# Side-chain changes in an antibody Fv directed at a KilA-N domain-containing protein

The surface covered by the binder, an antibody Fv, combines helices, strands and a glycine-rich loop of a KilA-N domain-containing protein from Enterobacterales. All structures and binding outcomes here are computed, with no affinity measurements behind them.

Target sequence: MSKLVVIENTIVRQDAFGRYCLNDLHRAAVAQGKATESQHPSNFLRGDGIASFVQSLSNAQKRASVNVIKGGIESGTWADELVTIRYTAWIEPAFQV

Starting design: VH: QVQLKESGPGILQPSQTLSLTCSFSGFSLLISDVEVSWIRQPSGKGLEWLAHIISPDDIDYNPSLKSRLKISKDTSNNQVFLKITSVDTADTATYYCVQWGEQYWGQGTSVTVSS VL: DIVLTQSPGSLAVSLGQRATISCRASESLVYEGKNYLHWYQQKPGQPPKLLIYRASVRASGIPDRFSGSGSRTDFTLTINPVEADDVATYYCQQAVTPHLTFGAGTKLEIK

Backbone model:
Amino acid sequence: MSKLVVIENTIVRQDAFGRYCLNDLHRAAVAQGKATESQHPSNFLRGDGIASFVQSLSNAQKRASVNVIKGGIESGTWADELVTIRYTAWIEPAFQV
Amino acid sequence: QVQLKESGPGILQPSQTLSLTCSFSGFSLLISDVEVSWIRQPSGKGLEWLAHIISPDDIDYNPSLKSRLKISKDTSNNQVFLKITSVDTADTATYYCVQWGEQYWGQGTSVTVSS
Amino acid sequence: DIVLTQSPGSLAVSLGQRATISCRASESLVYEGKNYLHWYQQKPGQPPKLLIYRASVRASGIPDRFSGSGSRTDFTLTINPVEADDVATYYCQQAVTPHLTFGAGTKLEIK
Repeated sequence: MSKLVVIENTIVRQDAFGRYCLNDLHRAAVAQGKATESQHPSNFLRGDGIASFVQSLSNAQKRASVNVIKGGIESGTWADELVTIRYTAWIEPAFQV
Repeated sequence: QVQLKESGPGILQPSQTLSLTCSFSGFSLLISDVEVSWIRQPSGKGLEWLAHIISPDDIDYNPSLKSRLKISKDTSNNQVFLKITSVDTADTATYYCVQWGEQYWGQGTSVTVSS
Repeated sequence: DIVLTQSPGSLAVSLGQRATISCRASESLVYEGKNYLHWYQQKPGQPPKLLIYRASVRASGIPDRFSGSGSRTDFTLTINPVEADDVATYYCQQAVTPHLTFGAGTKLEIK
């Protein structure tokens, strides 16, 4: 079940565990000229240190802090609040004009 | 309203490369984070997932066909492509492109590999 | 690969009666407490249309005479009452893994 929340003036879907759809954030940022296409969530998750951060947070919470769903109505990269904050910080240099 | 339309060669001969294009229209945003699959269906038979693409670095292929498949996306023109090399008659099918999330299917394009 | 076995392969049902279609998975389709099993309807000459997602949730615009149930490996699509417009082939699909797989389909006919 997806819920809608507003993050940085963008409507973002949220899953049943409170994780945010990073794809909604990325799409909105690209549409507003505030991010590049290459700053998509899967590229972020491939970054050095990100996998360790996600794993450490998941261990501390005893629940996956990132969930990637493919091939259905819930397709997307779903991330908890701390991962989402790090993602937005990761793309924020593109907002500096 | 989002619409997907597949295009392809219709008929080709064994050993040739099948090239398919999925074109998006009515889409107000670029397709940069939209998961798109190619799925095929031989006449009177079931559905077979071939590949999906989200980004150039986020691609999955059907393992049984992986060596023959190449999927790519052109977000500036809102198109997704699939190539299948070395076709034979077993590749005769209707080919669909599918957007996941808000789920949209194209109408399908018929491909016949004649012997 | 996750194999989905549908039964029956076809069935004929009188108008107003119940149709029951089974889908059995070779592995559990549960991830984070949810069943990633979806049902589709495909009419001749048309692409598939989503009916039910996550085993039991009706997609937008789908009438409540379509329902889904089951868990883990055993799933059921129920159509009650069957109407003339329901003549189609029905497919189950798993999305618990990136390699999506479909059942072989069940053809529903009106007797």

Numbering is sequential along each chain and follows no antibody scheme. Binder residues are marked VH or VL, and unmarked residues are the target's. Each round modifies the working design, the best so far, and is compared with it.

Initially, VH CDR-H1 and CDR-H2 meet the target around Asn23, His26 and His40 to Arg46. VH Glu35, VH His52, VH Asp58 and VH Asp60 surround Lys70, while VH Trp100 lies against Gly71 and Gly72. VL covers Phe17, Arg19 and much of the stretch from Asn67 to Glu74.

## Round 1. VH L29V/D58Y

Predicted affinity following VH L29V/D58Y decreases sharply. VH Leu29 in CDR-H1 has no stable target contact, whereas VH Asp58 in CDR-H2 rests against Ser42 and forms a salt bridge with Lys70. The variant has no reliable docked structure. Replacing that carboxylate with a bulky ring is a plausible cause, although the two changes cannot be separated.

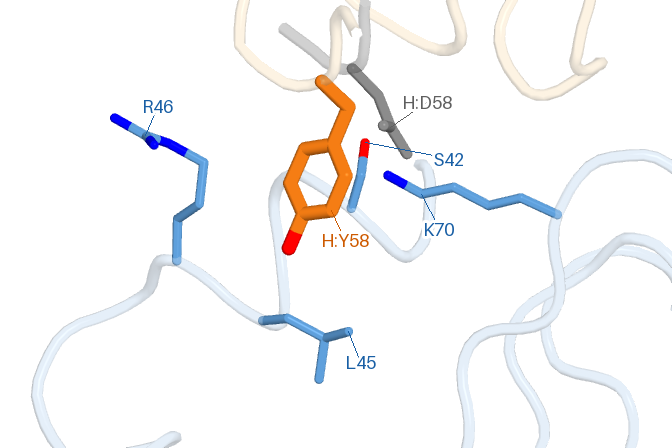
VH D58Y near target Ser42, Arg46 and Lys70, with the old side chain in gray, the new in orange and target residues in blue. Each close-up shows one of several predicted models, with close polar atoms joined by dashes; only those that persist from model to model count as bonds in the text.

## Round 2. VH D57G/VL L100H

Modelled binding under VH D57G/VL L100H is severely impaired. Beforehand, VH Asp57 in CDR-H2 makes a backbone hydrogen bond with Arg46, and VL Leu100 in CDR-L3 lies against Gly71. The variant cannot be placed with confidence. Glycine may loosen CDR-H2, or polar histidine may fit poorly against the target loop.

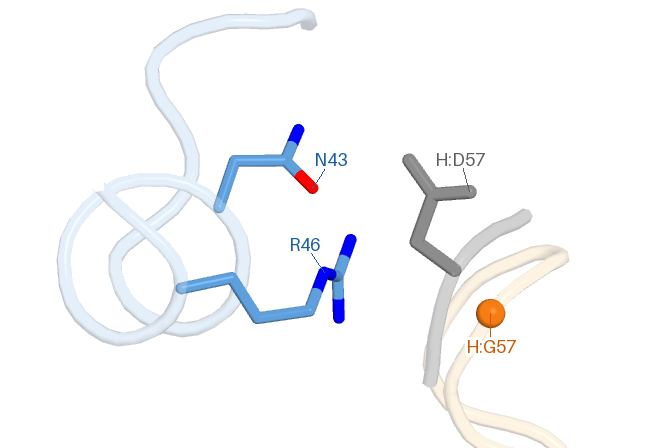
VH D57G beside target Asn43 and Arg46.

## Round 3. VH D58N

Computed scoring places VH D58N below the working design. Asparagine is nearly the size of aspartate but is neutral, so it cannot form the salt bridge with Lys70. The binding mode is again uncertain, leaving no new contacts to interpret. Still, this isolated change suggests that negative charge matters at VH position 58.

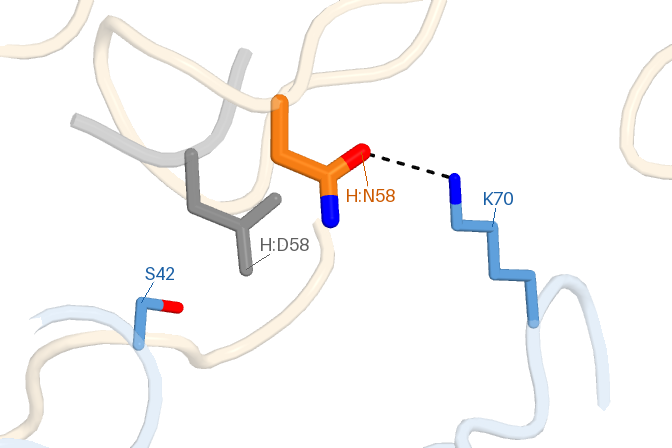
VH D58N with target Ser42 and Lys70.

## Round 4. VH S32F

For the binder carrying VH S32F, predicted association is disfavored relative to the working design. VH Ser32 in CDR-H1 only grazes His26, Arg27 and Glu37. Phenylalanine packs against Arg27, but VL Glu32, in the other chain, loses contact with Phe17. The ring may shift the Fv enough to cost more than it adds.

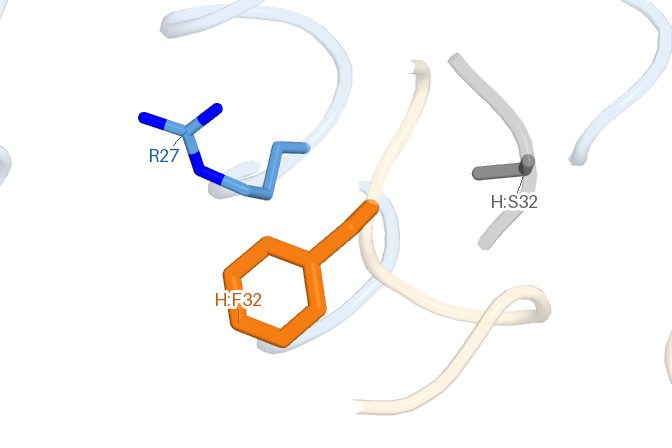
VH S32F beside target Arg27, with the old binder superimposed on the new pose.

## Round 5. VH S55Y

Predicted affinity following VH S55Y increases greatly. VH Ser55 in CDR-H2 touches and hydrogen-bonds to His40. Tyrosine extends across His40, Pro41 and Ser42 and hydrogen-bonds to Asn23, which loses its bond to VH Asp33. Nearby, VH Asp57 gains a hydrogen bond to His40 and a salt bridge with Arg46, and VH Asp58 gains a hydrogen bond to Ser42.

A broad ring with a polar tip appears to fill space that serine leaves open and to seat the neighboring aspartates better. The change is carried forward.

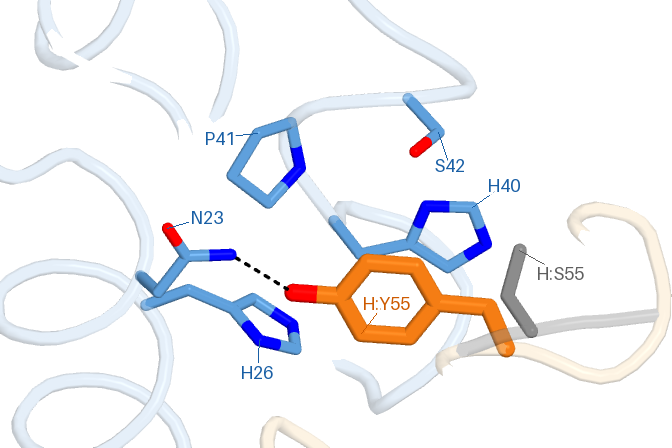
VH S55Y among target Asn23, His26, His40, Pro41 and Ser42.

## Round 6. VL Y31K/R54D

Modelled binding under VL Y31K/R54D is improved. In CDR-L1, VL Tyr31 simply rests on Asn67, whereas the longer reach and flexibility of lysine allow hydrogen bonds to Asn67 and the Val68 backbone, with packing on Ile69.

In CDR-L2, VL Arg54 gives up its salt bridge with Glu74, and aspartate puts a like charge nearby. Glu74 instead pairs with VL Lys34 and contacts VL Tyr36, which may offset the repulsion. Both changes enter the working design, and neither can be credited alone.

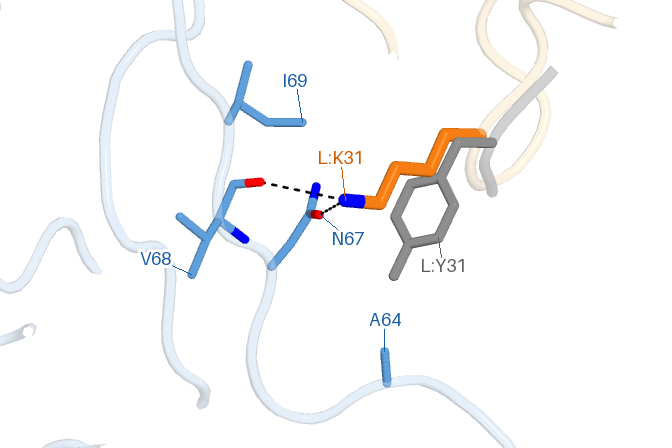
VL Y31K beside target Asn67, Val68 and Ile69.

## Round 7. VH Y55R/D58E

Computed scoring places VH Y55R/D58E far below the working design. VH Arg55 retains contact with His40 and hydrogen-bonds to Asn43, but gives up the tyrosine's contacts with Asn23, Pro41 and Ser42 and brings positive charge close to Arg46. VH Glu58 keeps the Ser42 hydrogen bond and Lys70 salt bridge. The hydrogen bonds from VH Asp57 to His40 and framework VH Thr75 to Glu37 disappear. The contacts point mainly to the arginine, though the longer acid may contribute.

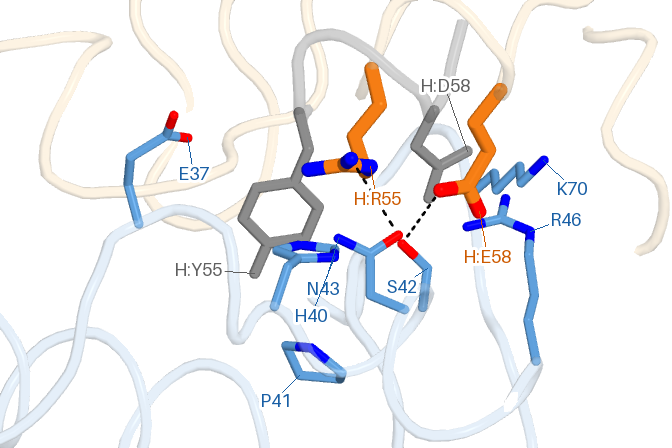
VH Y55R/D58E with target His40, Pro41, Ser42, Asn43, Arg46 and Lys70.

## Round 8. VH D58S/G101I

For the binder carrying VH D58S/G101I, predicted association is strongly disfavored. VH Ser58 still hydrogen-bonds to Ser42 but offers Lys70 no salt bridge. In CDR-H3, VH Gly101 makes a backbone-to-backbone hydrogen bond with Gly72; isoleucine loses it and merely brushes Arg27. The backbone bond from VH Asp57 to Arg46 also goes. Lost charge and a branched side chain beside the target loop may both contribute.

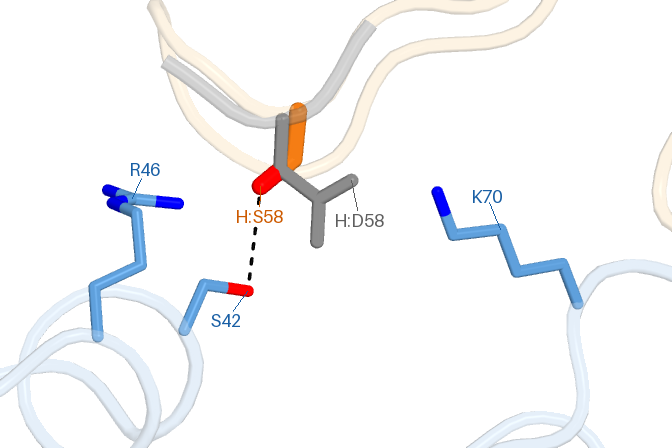
VH D58S with target Ser42, Arg46 and Lys70.

## Round 9. VL K34H

Predicted affinity following VL K34H is essentially maintained, and the working design stays as it is. In CDR-L1, the salt bridge from VL Lys34 to Glu74 gives way to a marginal histidine contact with Ala16, and VL Lys31 leaves Ile69. These contacts therefore seem to contribute little, as is common for interactions of flexible surface lysines.

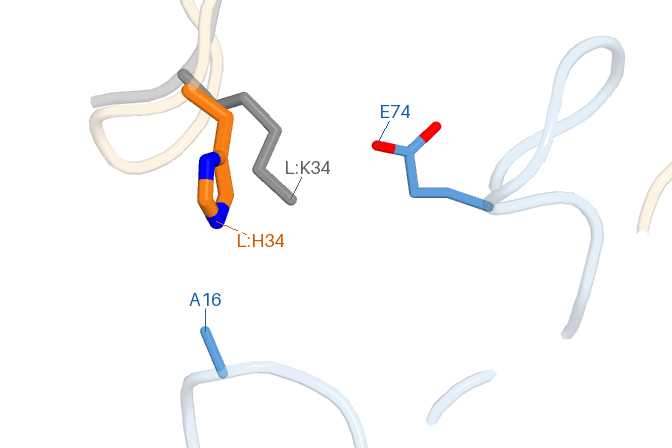
VL K34H with target Ala16 and Glu74.

## Round 10. VH D60G/VL A95N

Modelled binding under VH D60G/VL A95N is roughly preserved, and neither change is adopted. Removing VH Asp60 from CDR-H2 eliminates its salt bridge with Lys70. In CDR-L3, where VL Ala95 scarcely reaches the target, asparagine hydrogen-bonds to the Lys70 backbone and packs against Gly71. VH His52 also gains a hydrogen bond to Lys70, while VL Lys31 loses Val68 and Ile69. The gains may balance the losses, or VH Asp60 may be dispensable.

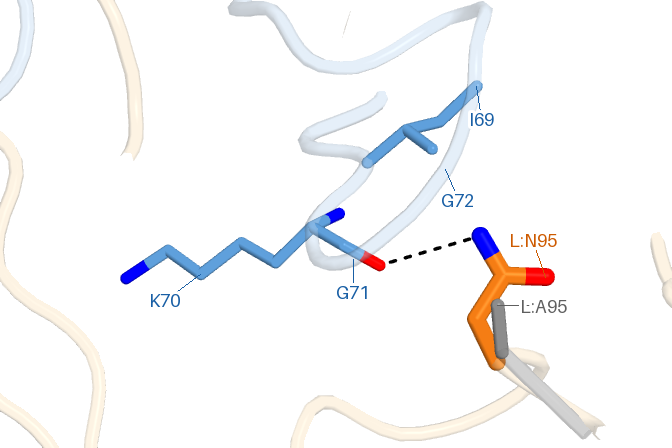
VL A95N beside target Ile69, Lys70, Gly71 and Gly72.

## Round 11. VL Y53K

Computed scoring places VL Y53K below the working design. This framework position packs against Ile73 as either tyrosine or lysine, but with lysine, VL Tyr36 loses Glu74 and VL Lys31 loses Ile69. Lysine may disturb the seating of nearby CDR-L1, although the contacts do not clearly explain the decline.

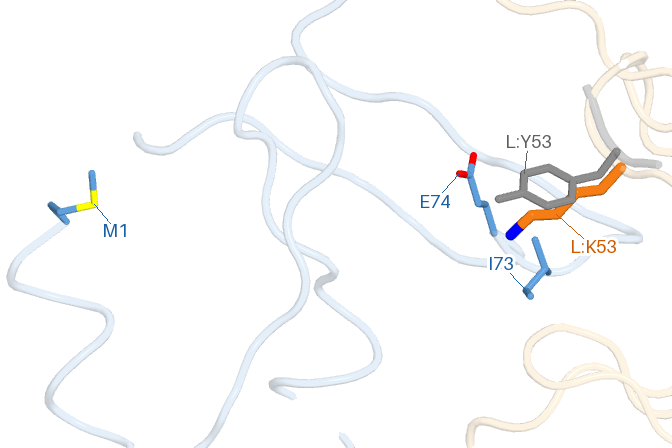
VL Y53K with target Met1, Ile73 and Glu74.

## Round 12. VH E35Q/D58S

For the binder carrying VH E35Q/D58S, predicted association is heavily disfavored. VH Glu35 in CDR-H1 packs on Lys70 and hydrogen-bonds to Ser75 and the Gly71 backbone. Glutamine bonds to the Ile69 and Gly71 backbones but only rests against Ser75, while VH Ser58 hardly reaches Lys70. VH Tyr55 also loses Asn23 and Pro41, and VH Asp57 loses its bond to His40. Neutralizing both acids near Lys70 appears to unsettle CDR-H2 broadly, with each change's share unresolved.

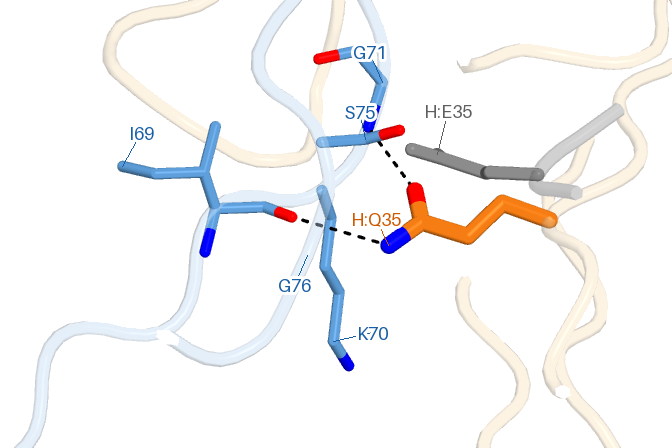
VH E35Q beside target Ile69, Lys70, Gly71 and Ser75.

## Round 13. VH D57Y

Predicted affinity following VH D57Y decreases. VH Asp57 hydrogen-bonds to His40 and engages Arg46 through packing, a backbone hydrogen bond and a salt bridge. Tyrosine retains only the packing, and VL Lys31 again loses Val68 and Ile69. A compact acid appears to suit this basic patch better than a neutral ring.

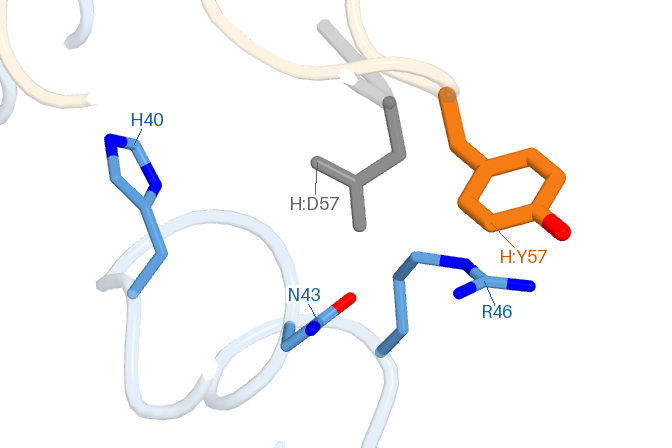
VH D57Y with target His40, Asn43 and Arg46.

## Round 14. VL H38Y/Y53D

Modelled binding under VL H38Y/Y53D is approximately preserved, and the pair is not carried forward. VL His38 in CDR-L1 only skims Gly72 and Glu74, whereas tyrosine packs against Gly72. VL Asp53 keeps contact with Ile73, VL Ala95 settles onto Gly71, and VL Lys31 leaves Ile69. The added packing may compensate for the lost ring at VL position 53, or that position may simply tolerate aspartate better than lysine.

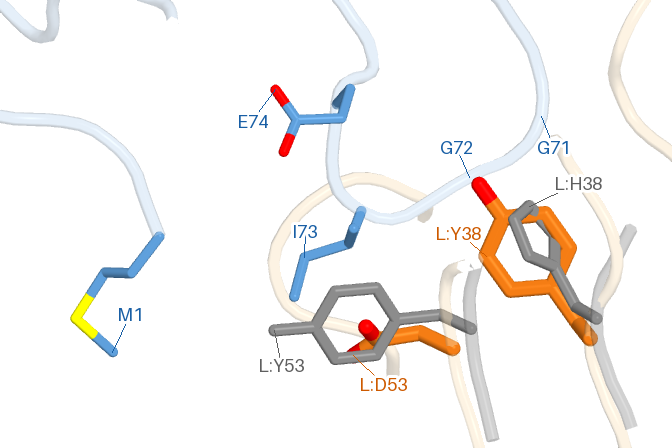
VL H38Y/Y53D beside target Gly71, Gly72, Ile73 and Glu74.

## Round 15. VH Y55I/D57P

Computed scoring places VH Y55I/D57P below the working design. VH Ile55 touches only His40, and VH Pro57 only packs against Arg46, so the hydrogen bonds and salt bridge made by the original pair vanish. VH Asp33 gains a salt bridge with Arg27, VH Leu30 meets Val30 and VH Ile54 meets His40, while several CDR-L1 contacts lapse. These gains apparently cannot replace the polar network of CDR-H2.

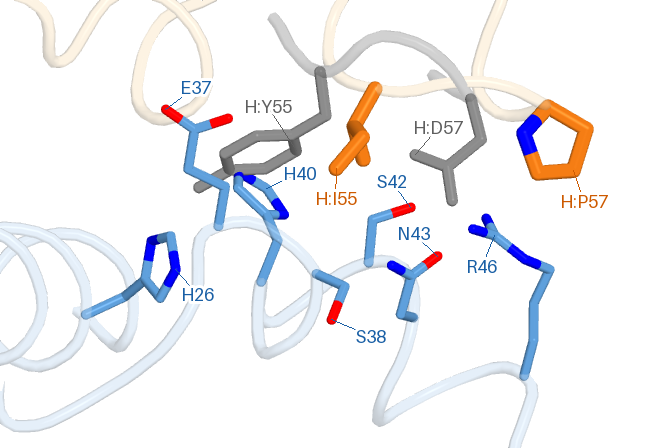
VH Y55I/D57P with target His40, Ser42, Asn43 and Arg46.

## Round 16. VH D60E/G101A

For the binder carrying VH D60E/G101A, predicted association is on par with the working design, which is retained. VH Glu60 loses the Lys70 salt bridge. VH Ala101 loses the backbone bond to Gly72 and only brushes Arg13 and Ile73, and VL Lys31 leaves Val68 and Ile69. None of these lost contacts seems essential. The decline in round 8 thus more likely reflects VH D58S or the bulk of isoleucine than the missing Gly72 bond.

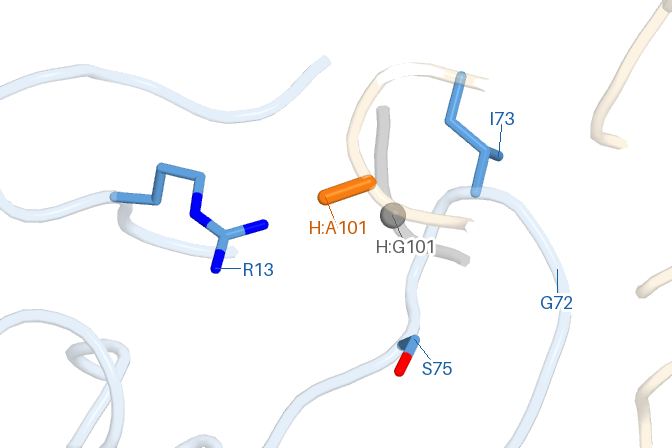
VH G101A with target Arg13, Gly72 and Ile73.

## The resulting design

The best design overall comes from round 6 and carries VH S55Y and VL Y31K/R54D. Its interface is modelled with confidence, and its predicted binding is far better than that of the starting design.

Final design: VH: QVQLKESGPGILQPSQTLSLTCSFSGFSLLISDVEVSWIRQPSGKGLEWLAHIIYPDDIDYNPSLKSRLKISKDTSNNQVFLKITSVDTADTATYYCVQWGEQYWGQGTSVTVSS VL: DIVLTQSPGSLAVSLGQRATISCRASESLVKEGKNYLHWYQQKPGQPPKLLIYDASVRASGIPDRFSGSGSRTDFTLTINPVEADDVATYYCQQAVTPHLTFGAGTKLEIK

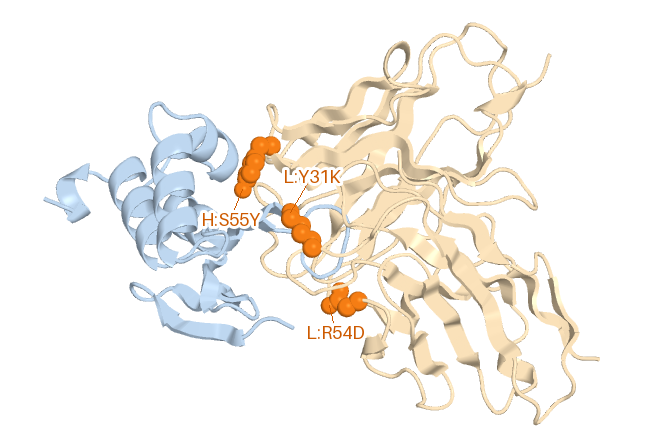
The final complex, with the target in pale blue, the binder in pale orange and side chains that differ from the start as orange spheres.

## What the target favors

The predictions favor an interface built around CDR-H2. Tyrosine at VH position 55 covers His40 to Ser42 and reaches Asn23, aspartate at VH position 57 engages His40 and Arg46, and aspartate at VH position 58 links Ser42 with Lys70. Each has support from an isolated change. Keeping VH Glu35 and VL Leu100 against the Lys70–Gly71 segment, and a small residue at VH position 101, is also favored, though only on evidence from paired changes.

VL Lys31 and VL Asp54 are favored as a pair, but the lysine's contacts with Val68 and Ile69 can lapse without apparent cost. The salt bridges from VL Lys34 and VH Asp60 likewise look optional.

The predictions argue against neutralizing VH Asp57 or VH Asp58, introducing phenylalanine at VH position 32 or lysine at VL position 53, and, more tentatively, placing positive charge at VH position 55 beside Arg46.